The target was a phosphopantetheine-binding protein from Nocardia.

Target sequence: MTSSIEEQIGRIIAGLAPKADISIEPNSRLVEDLGFNSLILLELAIALEAEFSLPDLDPSAAAQIVTVADVIELTVGRLPAAESEPV

Starting minibinder: SYLEEVDKLNLSGEAKEFVEDFIERLKDAAEKLKEEISEENISELLNVLMSYRDFLKNSTDKEEVLKVMYFLRYVIDEDFKEEAEIVIEVLQ

A model of the two together, with the target as the first chain:
């Protein structure tokens, strides 16, 4: 059974977004489309670190997060080597 | 004022002290950044924002953390939105 990391990330983002009823898609921008501000971005980083057992994200890595797709890509790239991607 | 609004949250002394200190540091750093966009002023505001991360990671009282989270989100959006976005944009 392959875990849907993308579905887990989507639920974390939905739980932090200030607005209910907003559609979250890979191209959704966290700040401009989902209403995130700087503090919610830090909350997201903490949630991702805890959920996926990531090392603490430094500010420059966290700043690369503009869209939902960026969150997925950052998280997948930071997973333990056994789960990062060969395709 | 934010001091009166913080009193209404009924926070523990440590959380209240953090919130009041955070807002004061945020005001000072944002004012400097608004006057001059420089690496030093960006770093100062970033350090203030990172203290929020430290508070969240060290706090054990979930209900109190939620009060602080929602209040400080409101403070950022009300008075410091542009300055915080400058820090984010520069780091990108």
């Amino acid at each position: 059974m392959t875990s849907s990391i993308e579905e887990q990330i989507g639920r974390i983002i939905a739980g932090l977004a200030p607005k209910a009823d907003i559609s979250i898609e890979p191209n959704s921008r966290l700040v401009e489309d989902l209403g995130f501000n700087s503090l919610i971005l830090l909350e997201l980083a903490i949630a991702l670190e805890a959920e996926f057992s990531l090392p603490d994200l430094d500010p420059s890595a966290a700043a690369q997060i503009v869209t939902v797709a960026d969150v997925i890509e950052l998280t997948v790239g930071r997973l333990p080597a056994a789960e990062s991607e060969p395709v | 004022s934010y001091l009166e609004e913080v009193d209404k949250l009924n926070l523990s002394g440590e959380a209240k002290e953090f919130v009041e200190d955070f807002i004061e540091r945020l005001k000072d750093a944002a004012e400097k950044l608004k006057e001059e966009i420089s690496e030093e002023n960006i770093s100062e505001l970033l350090n203030v924002l990172m203290s929020y991360r430290d508070f969240l990671k060290n706090s054990t009282d979930k209900e109190e953390v939620l009060k602080v989270m929602y209040f400080l989100r409101y403070v950022i959006d009300e008075d410091f939105k542009e300055e915080a976005e400058i820090v984010i944009e520069v780091l990108q």

All structures and outcomes were computed rather than measured, with each effect judged by comparing predicted interfaces.

The first mutant carried E85→L in helix 4, where the binder's glutamate had only grazed target V31. Its predicted association was on par with that of the template, meaning the best design so far, here the starting one. Leucine also just brushed V31, probably too distant to bury much nonpolar surface, and was not kept.

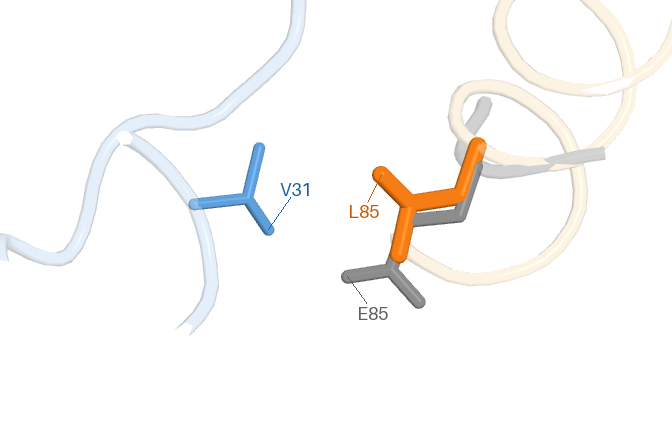
E85→L near target V31, with the old side chain gray, the new one orange and target residues blue. The close-ups each come from a single predicted structure, whose polar contacts are dashed; a bond that most other predictions lack is treated as absent in the text.

The binder was next changed by L49→F in helix 3, where leucine had lightly touched target S38, L39 and L42. What followed for predicted binding was impairment. Phenylalanine skimmed only L39, and binder Y52 lost its packing against L42, suggesting that the ring disturbed its neighbor's fit.

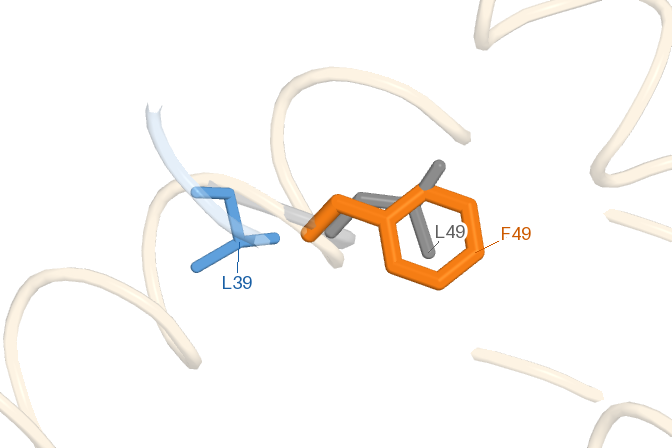
L49→F near target L39, with the old binder laid onto the new pose.

L56→H + D77→W replaced a leucine resting on target I46 and an aspartate hydrogen-bonded to target N37. The predicted outcome was a large loss of affinity. The mutant could not be placed reliably, so its contacts were unknown; losing the nonpolar packing, the hydrogen bond or both could have been responsible.

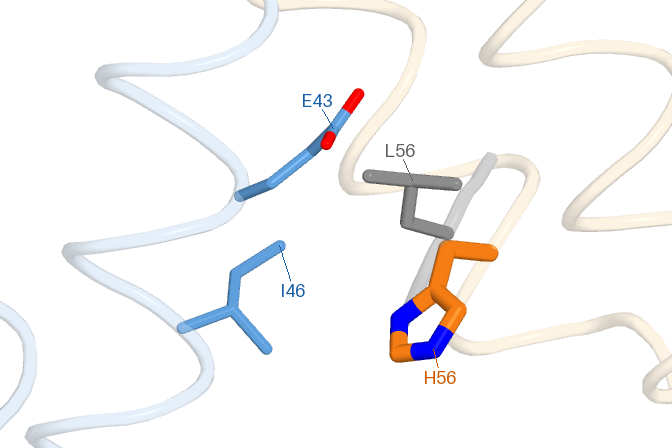
L56→H near target E43 and I46, overlaid on the template's pose.

M50→F + Y52→F + K57→G + R73→K altered four contact residues. M50 had packed against target P59, Y52 against L39, L42 and E43, K57 against I46, and R73 against I40. Following these replacements, modelled binding was greatly reduced, and no dependable pose emerged. Possible causes included removing the tyrosine hydroxyl that bonded to target E43 and the lysine's salt bridges to target E49 and D56.

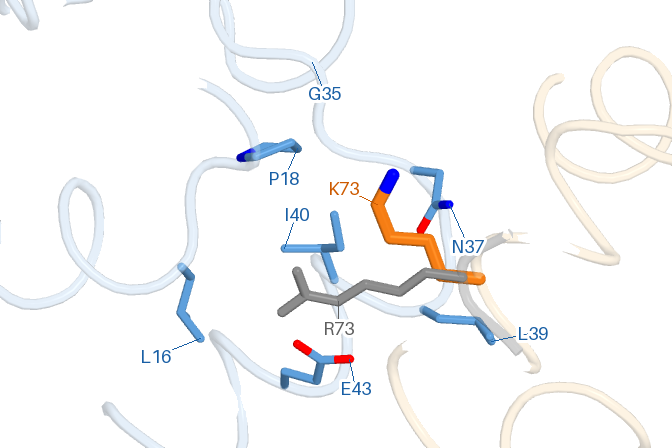
R73→K on the template's pose, with target residues including N37, I40 and E43.

In L46→M + R53→K + R73→F + A84→G, the original L46 had lain against target P59, R53 had paired with target E49 and D56, R73 with target E43, and A84 had grazed target S38. Predicted association was strongly disfavored relative to the template. The binding geometry became uncertain. Phenylalanine could not supply R73's salt bridge, although no single replacement could be blamed.

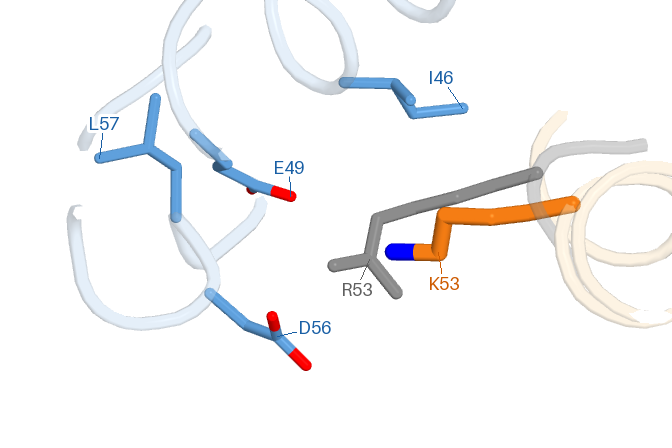
R53→K near target I46, E49, D56 and L57, overlaid on the template's pose.

The binder was then changed by F22→W + L49→K, in helices 2 and 3, where both old residues had brushed target L39. The computed consequence was impaired binding. The binder sat differently, and neither new residue held a steady contact with the target. A charge at position 49 may have been ill suited to the nearby target leucines.

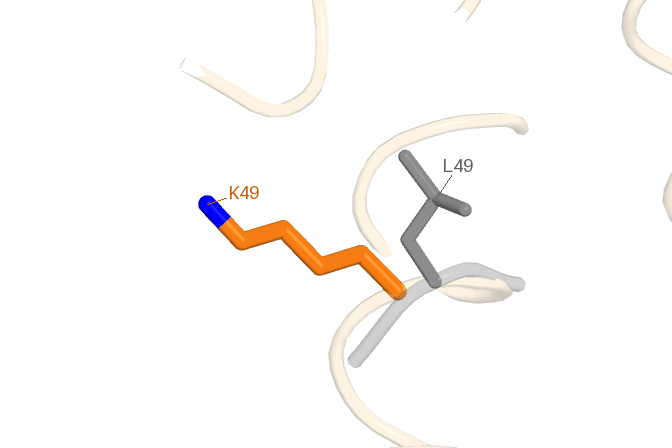
L49→K, with the old binder laid onto the new pose and no target residue close enough to draw.

L49→T + M69→D + D77→N + Q92→F revisited positions 49 and 77, and also replaced M69, which had packed against target E43, and the terminal Q92, which had hydrogen-bonded to the backbone of target A63. The prediction was a large loss of affinity, with no trustworthy pose. Repulsion between the new aspartate and E43 was one plausible contributor.

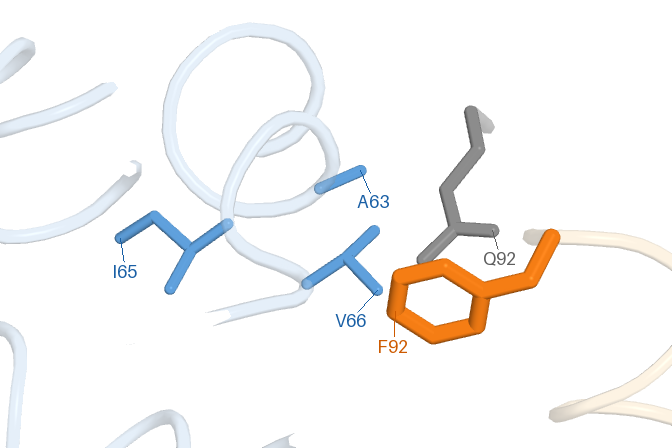
Q92→F near target A63, I65 and V66, overlaid on the template's pose.

L56→D + I76→R + I88→A + L91→A exchanged four nonpolar residues that had touched, respectively, target I46, N37 and L39, S38 and L41, and A63. Following these replacements, predicted binding was essentially unaltered, and the template stayed. The binder shifted: R76 formed a salt bridge with target E43, and new packing arose on target L39, L42 and A50. These gains may have offset lost contacts, including those with target P59, and D56's closeness to the like charge of target E49.

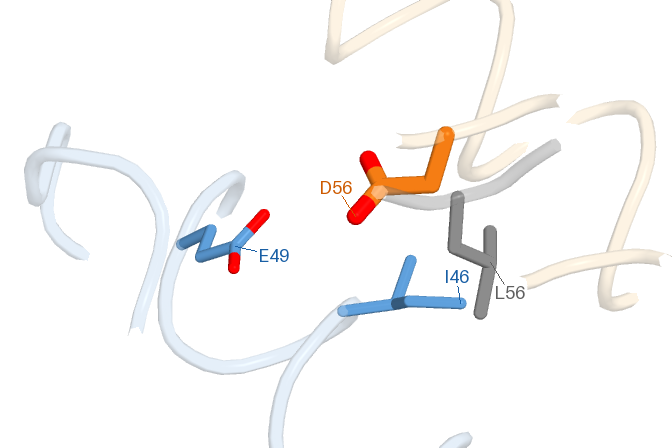
L56→D near target I46 and E49, with the old binder laid onto the new pose.

M69→K changed only the helix 4 methionine lying against target E43. Predicted association was favored over the template, and this mutant took its place. Lysine still packed against E43. No salt bridge was seen, but a long, positively charged side chain probably complemented this acidic surface.

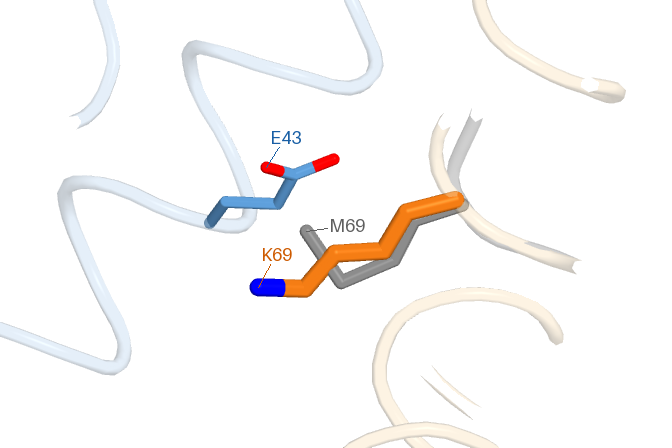
M69→K beside target E43.

The new template was changed by K69→N, at that same contact with target E43. What followed in the prediction was severe impairment, without a reliable pose. Short, neutral asparagine presumably offered neither methionine's reach nor lysine's charge.

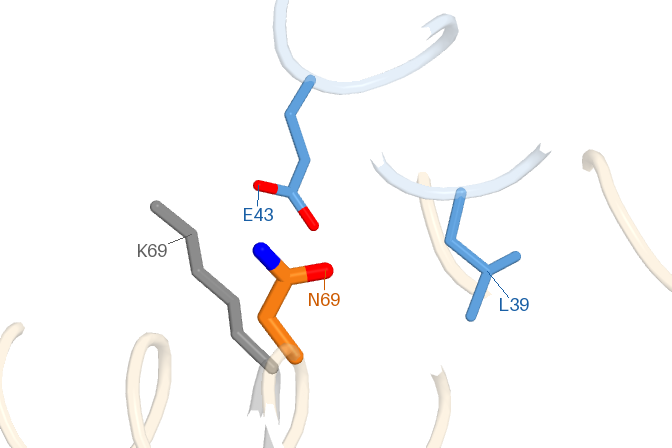
K69→N near target L39 and E43, overlaid on the template's pose.

In N47→E + D79→E + A84→R + V87→I, only A84 had touched the target, lightly, at S38. The predicted outcome was a large loss of affinity. R84 packed against target N37 and I87 grazed S38. Other contacts appeared too, but binder R73 lost its backbone hydrogen bond to N37, while I88 and L91 came off target S38 and P59. The bulky arginine may have unseated helix 4.

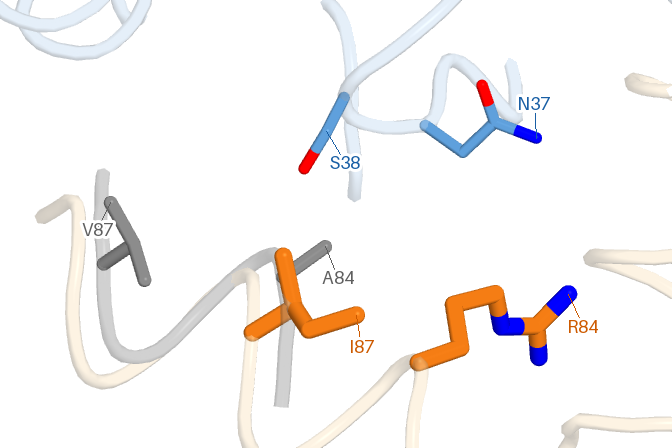
A84→R + V87→I near target N37 and S38, with the old binder laid onto the new pose.

K16→R + V90→Y involved residues of helices 2 and 4 that had no consistent contact with the target. Following these replacements, predicted binding was enhanced, and both joined K69 in the template. Neither new side chain engaged the target steadily, so the contacts did not explain the gain.

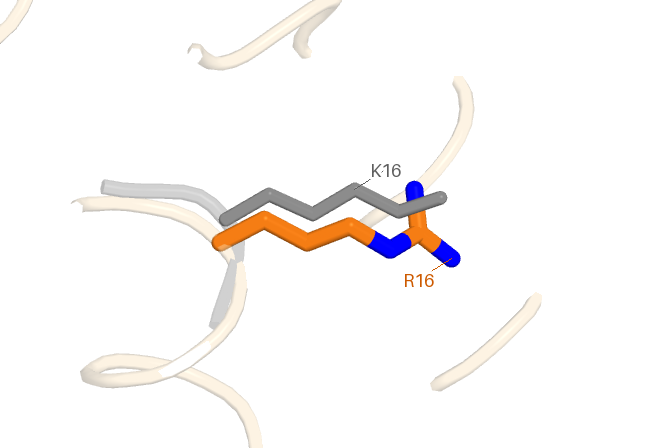
K16→R, with no target residue close enough to draw.

Y52→N + K57→E + K69→E + E85→I replaced two partners of target E43 (Y52 and K69), the lysine bridging to target E49 and D56, and the glutamate near target V31. Modelled association was strongly disfavored relative to the template, and no clear pose was found. Turning two lysines into glutamates likely set acid against acid.

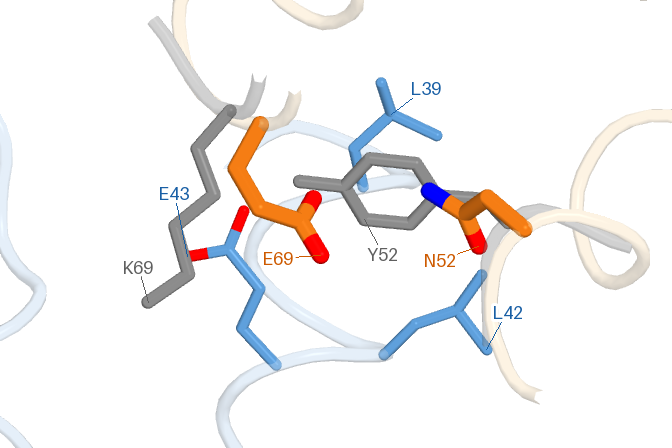
Y52→N + K69→E near target L39, L42 and E43, overlaid on the template's pose.

The binder was changed by A84→M alone, where alanine had just reached target S38. Severe impairment of predicted binding followed. Methionine packed against S38, but binder R73 lost its backbone hydrogen bond to target N37, as in the mutant carrying R84. A small residue here seemed to let helix 4 sit close.

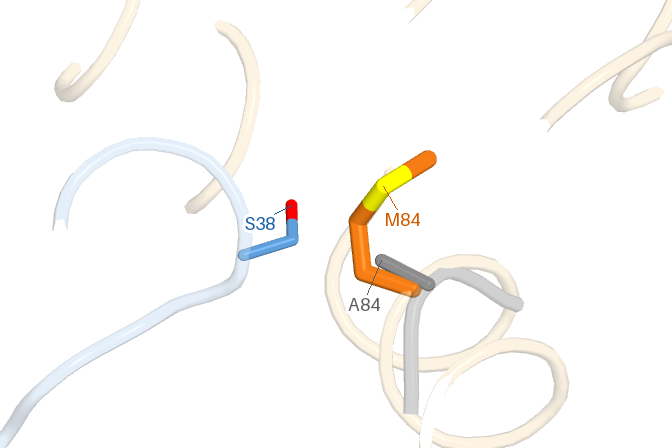
A84→M beside target S38.

K69→D reversed the charge of the lysine resting on target E43. The predicted outcome was a large loss of affinity, with the binder's placement left uncertain. Repulsion from E43 and a shorter reach were likely causes, consistent with every earlier mutant bearing an acid here.

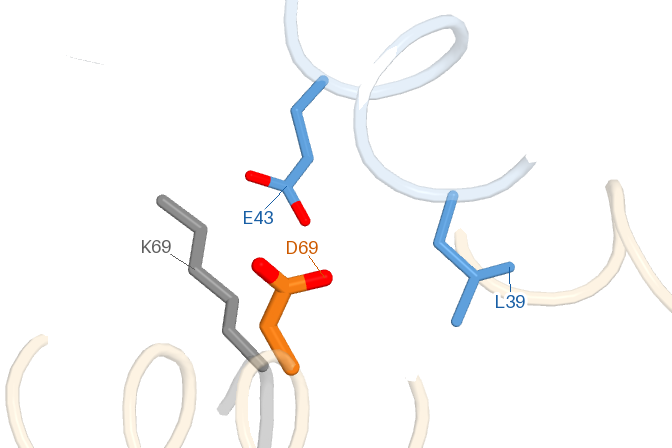
K69→D near target L39 and E43, overlaid on the template's pose.

Y52→M replaced the helix 3 tyrosine that had packed against target L39, L42 and E43 and hydrogen-bonded to E43. Following this replacement, computed binding was sharply reduced, and no convincing pose remained. Methionine lacked both ring and hydroxyl, a combination that apparently suited this partly nonpolar, partly acidic patch.

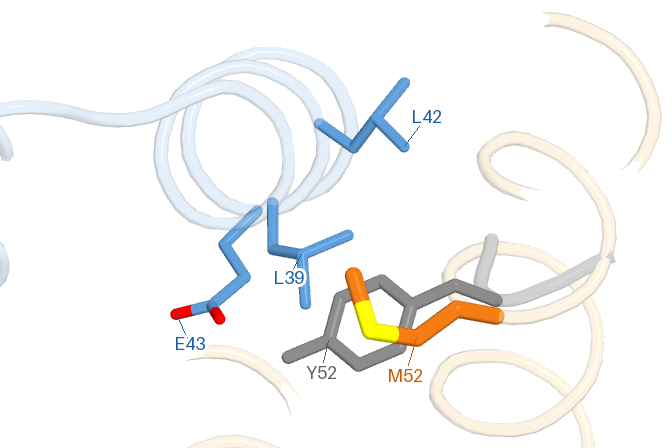
Y52→M near target L39, L42 and E43, overlaid on the template's pose.

A84→M + I88→F enlarged both the alanine near target S38 and the isoleucine lying on target S38 and L41. Predicted association was disfavored relative to the template, though less so than with A84→M alone. M84 packed against S38, F88 kept isoleucine's partners and added target A63, and binder Y52 came off target L42. The ring's wider reach may have partly compensated for the methionine.

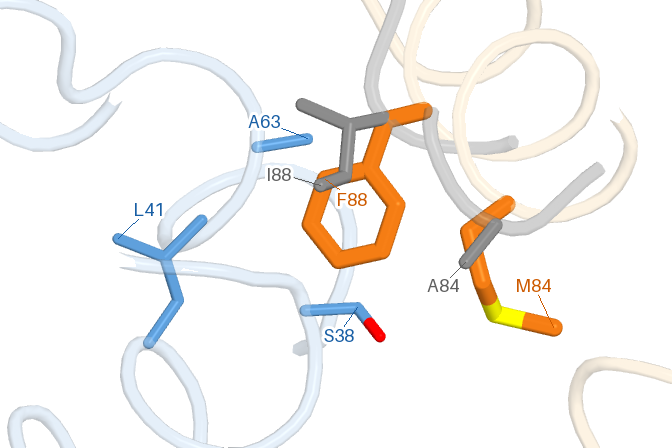
A84→M + I88→F near target S38, L41 and A63.

The binder was changed by I76→F in helix 4, where isoleucine had fitted against target N37 and L39. What followed for modelled binding was severe impairment. Phenylalanine added target S38 to those contacts, but binder R73 lost its backbone hydrogen bond to N37, and I88 left target S38 and L41. The ring probably wedged the helix away.

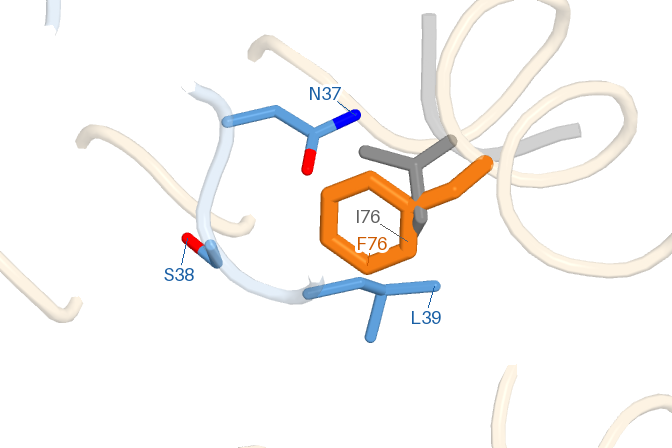
I76→F near target N37, S38 and L39.

L45→M + K62→P + V87→P + I88→F combined three positions lacking steady target contact with I88, which had rested on target S38 and L41. The predicted outcome was a gain of affinity, and all four replacements were kept. M45, P62 and P87 made no regular contact, while F88 packed against target S38, L42 and A63. Binder A84 and E85 gained backbone hydrogen bonds to S38, and L91 reached target S60, although Y52 left L42. P87 may have reshaped helix 4 to allow this fit, but no replacement was tested alone.

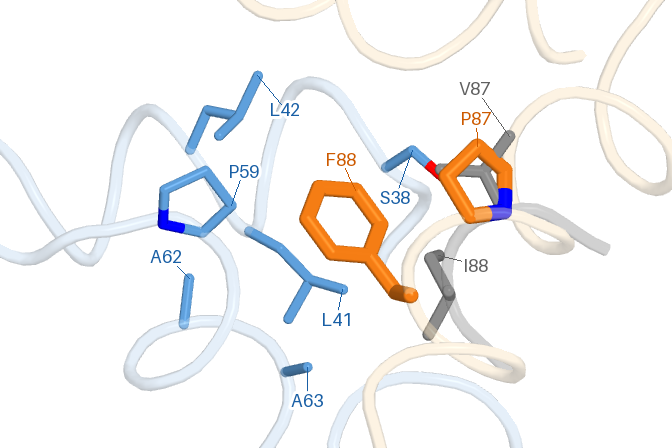
I88→F + V87→P with target residues including S38, L42 and A63.

This mutant was the best design overall, with predicted binding far better than at the start. It carried K16→R + L45→M + K62→P + M69→K + V87→P + I88→F + V90→Y.

Final sequence: SYLEEVDKLNLSGEAREFVEDFIERLKDAAEKLKEEISEENISEMLNVLMSYRDFLKNSTDPEEVLKVKYFLRYVIDEDFKEEAEIPFEYLQ

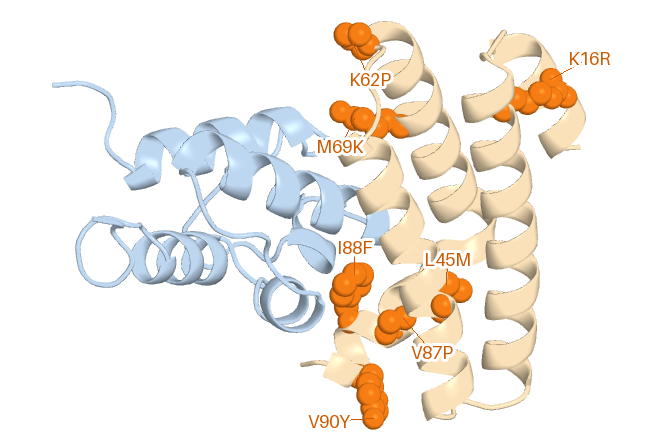
The final complex, with the target pale blue, the binder pale orange and side chains differing from the start as orange spheres.

The predictions favored a binder that met the target's acids with long, positive side chains: R53 and K57 facing target E49 and D56, and K69 and R73 facing target E43. They also favored tyrosine at binder position 52, spanning target L39 and E43. Around these, the best design placed nonpolar L46, M50 and L91 on target P59, L56 on I46, I76 on L39, and F88 on S38, L42 and A63. Hydrogen bonds tied binder R73 and D77 to target N37, A84 and E85 to S38, and Q92 to A63.

The predictions disfavored short or acidic residues at binder position 69, replacing Y52, and extra bulk at positions 49, 76 and 84. Near target N37 and S38, an added contact was generally a poor trade when it cost the backbone hydrogen bond from R73.